The binder covered a surface of a Caenorhabditis NADP-dependent oxidoreductase domain-containing protein that was formed mostly by loops, with aromatic and small hydrophobic side chains set among polar and charged ones. All structures and binding effects described here were computed, and experiments would be needed to confirm them.

The target sequence was: MSVKLNTGYDCPLVGFGTYKVVGDQVHRVIDEALKAGYRLFDTAKVYNNEAEIGLALENLLPQHNLKREDVFITTKLHPNTEDEVKKMVEESLRLLRTNYIDMYLIHYPKGTNSTDEDPKNKIQRIATWNILNEYKDAGKIQSVGVSSYEIRHLEELNSLKNFPPCCNQVEYHPHFTRVELKKYCDDNNIFFQAFSSLARHNEALLSSPVITEMCQKYNASSSTILLSWATSQRVGVIPKSSDPKRIAENRKTIQLEEEDVVKISKLNINQHYVRTTGWLVL

The starting design, an 88-residue minibinder, was: SNDDDDDSESLQDKIMRIFQNVQGGGTSESDLLSQIERFMSSLRRRARRGEVNSSITEQAEEAYQKFEAEGGINIDEFLDDLMDIFIP

The binder's first helix lay against target Lys20, Val22 and Val46 to Asn48. The loop after its second helix met target Thr115 to Glu117, while its fourth helix and tail reached residues including target Tyr19, Arg200 and Arg275. Each mutant was made from, and compared with, the best design so far, called the baseline.

The first mutant combined Ser10Glu, Glu51Asp and Asp80Ser. Binder Ser10 had rested on target Thr112, Glu51 had grazed target Asn113 to Thr115, and Asp80 had formed a salt bridge with target Lys20. This mutant was predicted to bind much more weakly, and it could not be placed reliably on the target. Loss of the salt bridge or crowding near Thr112 may have contributed, but the edits could not be separated.

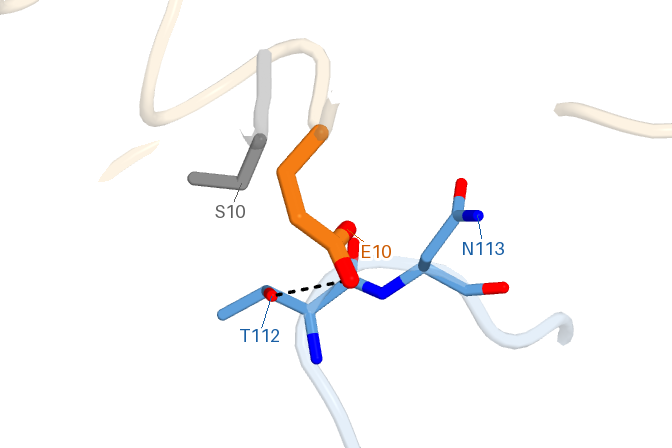
Ser10Glu beside target Thr112 and Asn113, with the old side chain in gray, the new one in orange and target residues in blue. In every panel, a dashed line is a polar contact in that particular model; only those that persist from model to model count as bonds in the text.

Phe19Thr replaced a first-helix ring that had lain against target Lys20 and Val22. The edit was predicted to impair binding severely and gave no dependable complex. Threonine was probably too short to cover the valine and the hydrocarbon stem of the lysine.

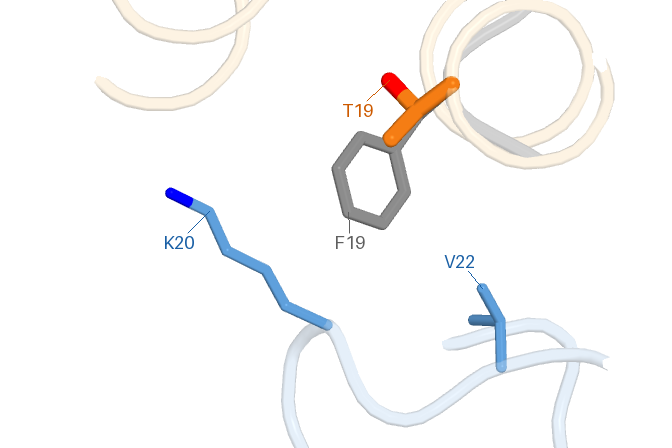
Phe19Thr, overlaid on the baseline pose, with target Lys20 and Val22.

Asn53Asp altered a loop residue that had contacted target Thr115 and Asp116, hydrogen bonding to the Asp116 backbone and to Glu117. The mutant was predicted to bind more tightly and became the baseline. Aspartate, almost identical in shape, kept the packing and the backbone bond and added a salt bridge to target Lys110. That pairing apparently outweighed the lost Glu117 bond and the like charges of Asp116 and Glu117 nearby.

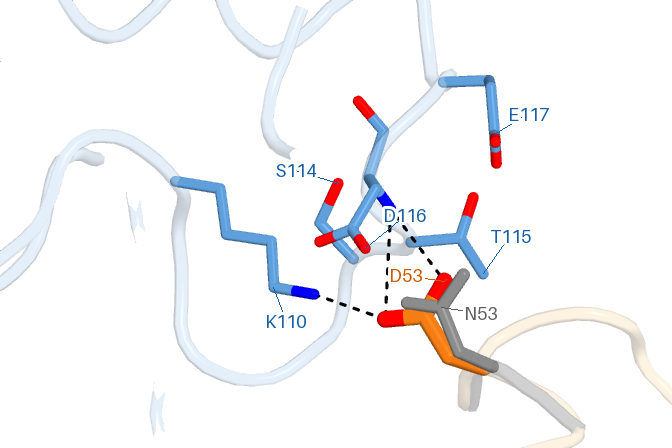
Asn53Asp among target Lys110 and Ser114 to Glu117.

In this baseline, binder Met16 in the first helix leaned on target Tyr47. Met16Ile was predicted to impair binding greatly, and its position on the target was uncertain. The shorter, branched isoleucine presumably could not follow methionine's flexible path to the ring.

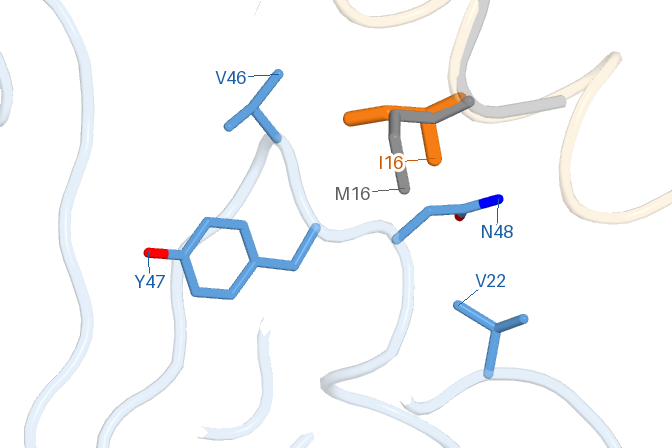
Met16Ile, overlaid on the baseline pose, with target Val22 and Val46 to Asn48.

Phe19Leu put an aliphatic side chain where the binder's ring had met target Lys20 and Val22. Much weaker binding was predicted, with no trustworthy arrangement of the chains. Taken with threonine, this suggested that the site needed the breadth of an aromatic ring as well as hydrophobicity.

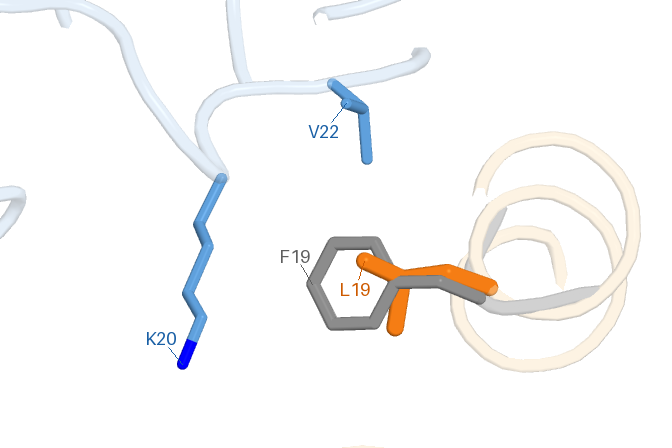
Phe19Leu, overlaid on the baseline pose, with target Lys20 and Val22.

Gln23Glu, Val52Ile and Ile87Val came together. Binder Gln23 had contacted target Val22, Val52 had brushed target Thr115, and Ile87 had sat against target Tyr19 and Val46. The mutant was predicted to bind far more weakly and had no reliable placement. A charge beside Val22 or a shortened side chain in the tail could each have been responsible.

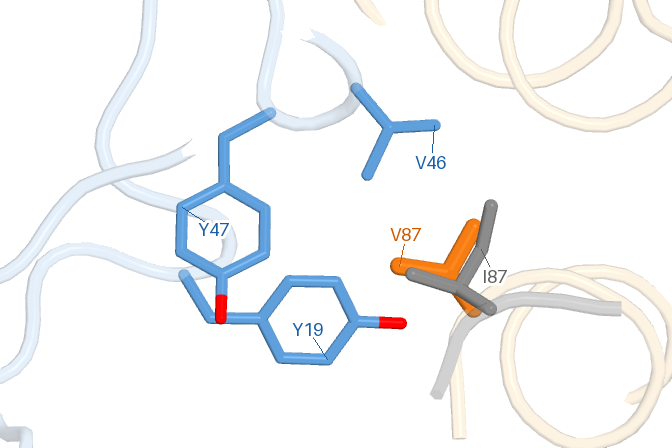
Ile87Val, overlaid on the baseline pose, with target Tyr19, Val46 and Tyr47.

Another mutant carried Asp7Ser, Asp53Glu and Ile87Leu. Binder Asp7 had scarcely reached target Asn113, whereas Asp53 had bridged to target Lys110 and Ile87 had touched target Tyr19 and Val46. Together the edits were predicted to impair binding sharply, leaving the new contacts undetermined. The longer glutamate may have fitted the target loop poorly, or leucine's different branching may have disturbed the tail.

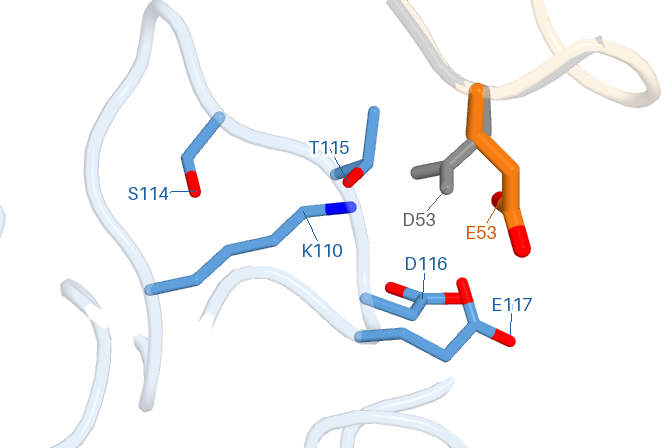
Asp53Glu, overlaid on the baseline pose, with target Lys110 and Ser114 to Glu117.

Gln12Phe changed a first-helix residue that had spanned target Val46 and Thr112. This mutant was predicted to bind much more weakly. Phenylalanine retained only Val46, and binder Arg46 lost its hydrogen bond to target Asn113. New bonds from binder Met83 and Asp84 to target Tyr19, and from Asp84 to target Lys20, did not compensate. The ring may have shifted the binder away from the Thr112 loop.

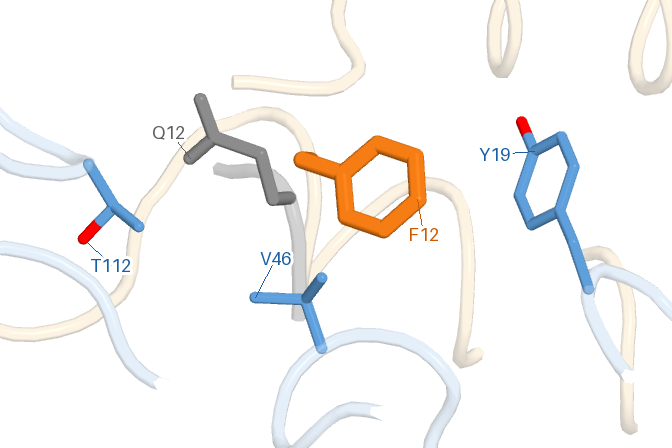
Gln12Phe with target Tyr19, Val46 and Thr112.

Gln20Ala, Glu51Lys and Pro88Phe were tried jointly. Binder Gln20 had touched target Val22 and hydrogen bonded to Asn48, Glu51 had skimmed target Asn113 to Thr115, and Pro88 had nestled among target His78, His107, Tyr108 and Thr276. The prediction was for far weaker binding. Ala20 and Lys51 made only glancing contact, Phe88 lay instead on target Tyr19, Phe195 and Val274, and binder Ser10 and Arg46 lost their interactions with target Thr112 and Asn113. Vacating the proline's niche was a plausible, though unisolated, cause.

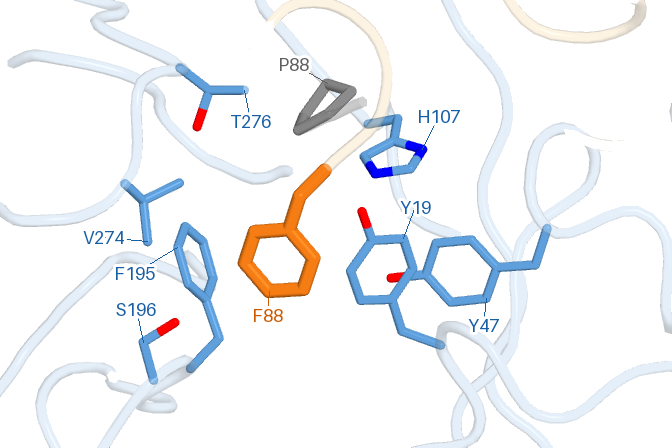
Pro88Phe with surrounding target residues, including Tyr19, His107, Phe195 and Val274.

Gln12Asn shortened the binder amide that had reached target Val46 and Thr112. It was predicted to impair binding, though less than phenylalanine had. Asparagine likewise kept only Val46, which pointed to Thr112 as a useful partner.

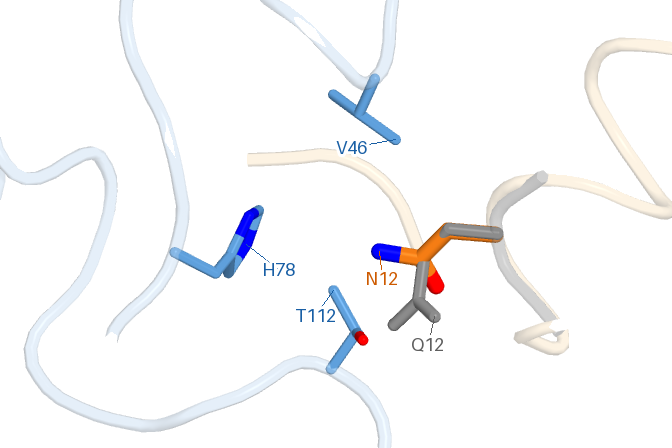
Gln12Asn with target Val46, His78 and Thr112.

Gln12Leu was combined with Val52Ile and Phe86Trp. Binder Gln12 had contacted target Val46 and Thr112, while Val52 and Phe86 had only grazed target Thr115 and Thr276, respectively. The combination was predicted to bind much more weakly. Ile52 and Trp86 remained marginal, and Leu12 lost Thr112. Binder Asp80 and Asp84 gained contacts around target Tyr19 and Lys20, but binder Phe19 left Lys20 and Pro88 left target His78, suggesting an unfavorable shift across the interface.

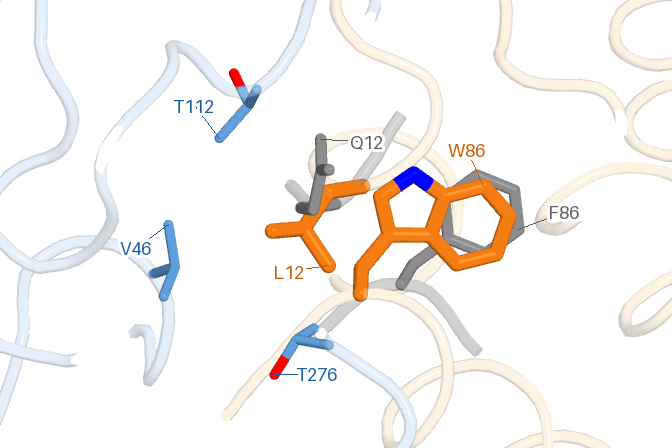
Gln12Leu and Phe86Trp with target Val46, Thr112 and Thr276.

Gln12Pro was combined with Gln20Val and Ile85Val. Binder Gln12 had touched target Val46 and Thr112, Gln20 had engaged target Val22 and Asn48, and Ile85 had rested on target Arg275. These edits were predicted to improve binding, and all three joined Asp53 in the baseline. Unlike the other replacements at its position, Pro12 kept Thr112 and gave up Val46. Val20 lay against Val22 and Asn48 without the hydrogen bond, and Val85 only brushed Arg275 and target Thr276. Proline may have suited the start of the helix, and valine its nonpolar neighbor, but no single edit could be credited.

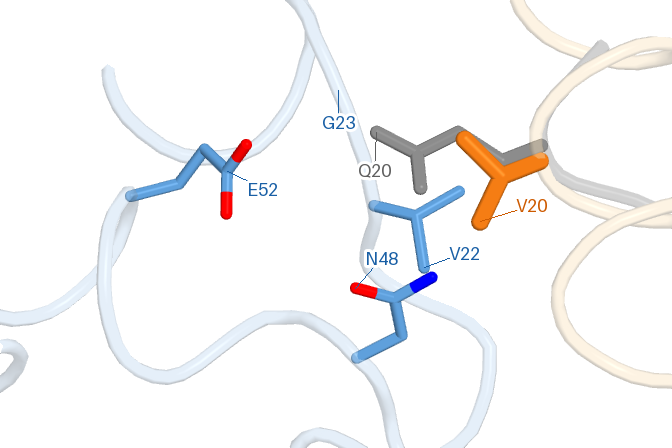
Gln20Val with target Val22, Gly23, Asn48 and Glu52.

Phe19Tyr, Leu43Phe and Glu51Lys followed. Binder Phe19 had covered target Lys20 and Val22, Leu43 had made no consistent contact, and Glu51 had skirted target Asn113 to Thr115. Predicted binding was essentially unchanged, so the baseline was retained. Tyr19 preserved the ring's contacts, Phe43 and Lys51 stayed peripheral, and binder Asp84 gained contact with target Arg275. The result fitted a need for an aromatic ring at position 19.

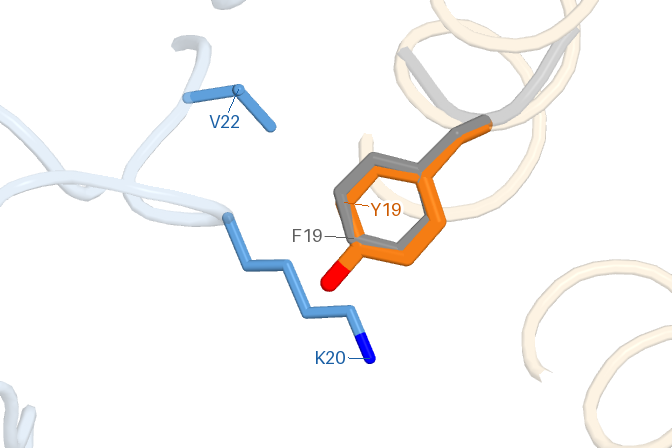
Phe19Tyr with target Lys20 and Val22.

Met16Trp enlarged a binder residue that by now touched target Tyr19 and Tyr47. The mutant was predicted to bind far more weakly. Tryptophan lay on target Val22 and Asn48 instead, while binder Ser10, Phe19 and Val20 lost their packing against target Thr112, Lys20 and Val22, respectively. Despite new contacts from the third and fourth helices, the bulky ring seemed to displace its neighbors. Like isoleucine, it lacked methionine's slender flexibility.

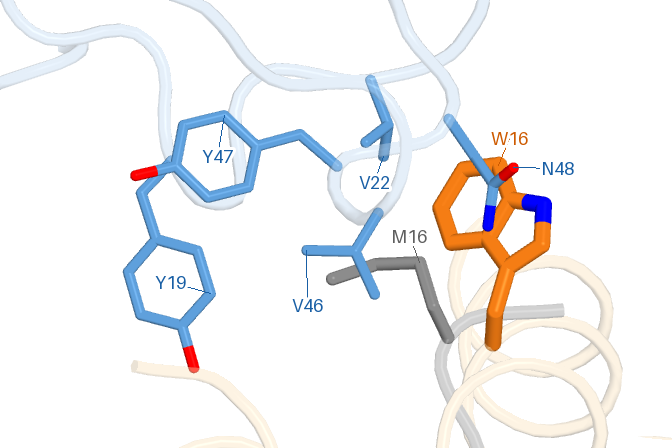
Met16Trp with target Tyr19, Val22 and Val46 to Asn48.

Arg46Lys, Glu51Arg and Asp80Gly were made together. Binder Arg46 and Glu51 had lightly touched the target loop around Asn113, and Asp80 had paired with target Lys20. The edits were predicted to impair binding. Lys46 and Arg51 remained marginal, and Gly80 offered Lys20 a backbone hydrogen bond in place of the salt bridge. Binder Gln59 gained contact with target Arg275, and Met83 and Asp84 bonded to target Tyr19. The lost charge pair, or glycine's tendency to loosen helices, may have outweighed these gains.

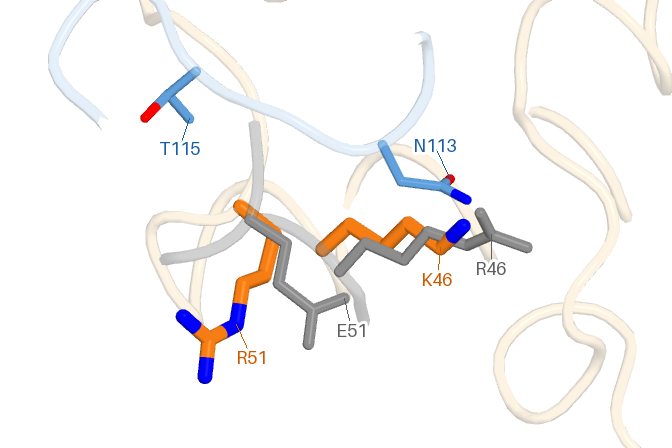
Glu51Arg and Arg46Lys with target Asn113 and Thr115.

The best design overall carried Gln12Pro, Gln20Val, Asn53Asp and Ile85Val, and was predicted to bind much more tightly than the starting design. Its sequence was: SNDDDDDSESLPDKIMRIFVNVQGGGTSESDLLSQIERFMSSLRRRARRGEVDSSITEQAEEAYQKFEAEGGINIDEFLDDLMDVFIP

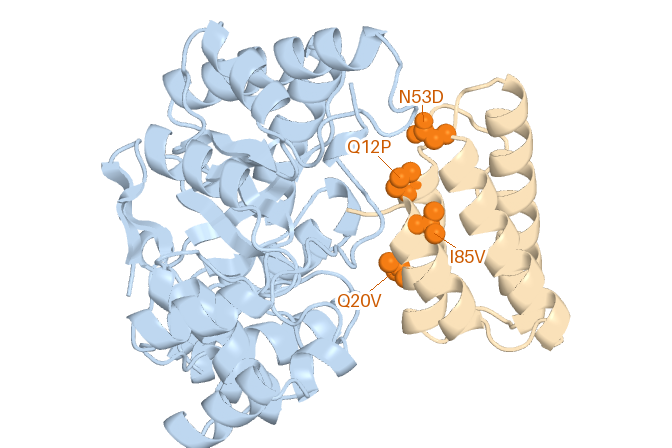
The final complex, with the target in pale blue, the binder in pale orange and the changed side chains as orange spheres.

On the binder's first helix, the predictions favored an aromatic ring at position 19 over target Lys20 and Val22, and a flexible methionine at 16 against target Tyr19 and Tyr47. They also favored contact with target Thr112 from position 12, best realized by proline in company with valines at 20 and 85. The only gain traced to a single edit was aspartate at 53, which paired with target Lys110 while holding the Asp116 backbone. The favored design also kept acids at 80 and 84 opposite target Lys20 and Arg200, Met83 and Ile87 against target Tyr19, and the compact Pro88 in its largely aromatic niche, although none of these was tested alone. The predictions argued against nonaromatic residues at 19, branched or bulky ones at 16, and edits that gave up Thr112, even when new polar bonds appeared elsewhere.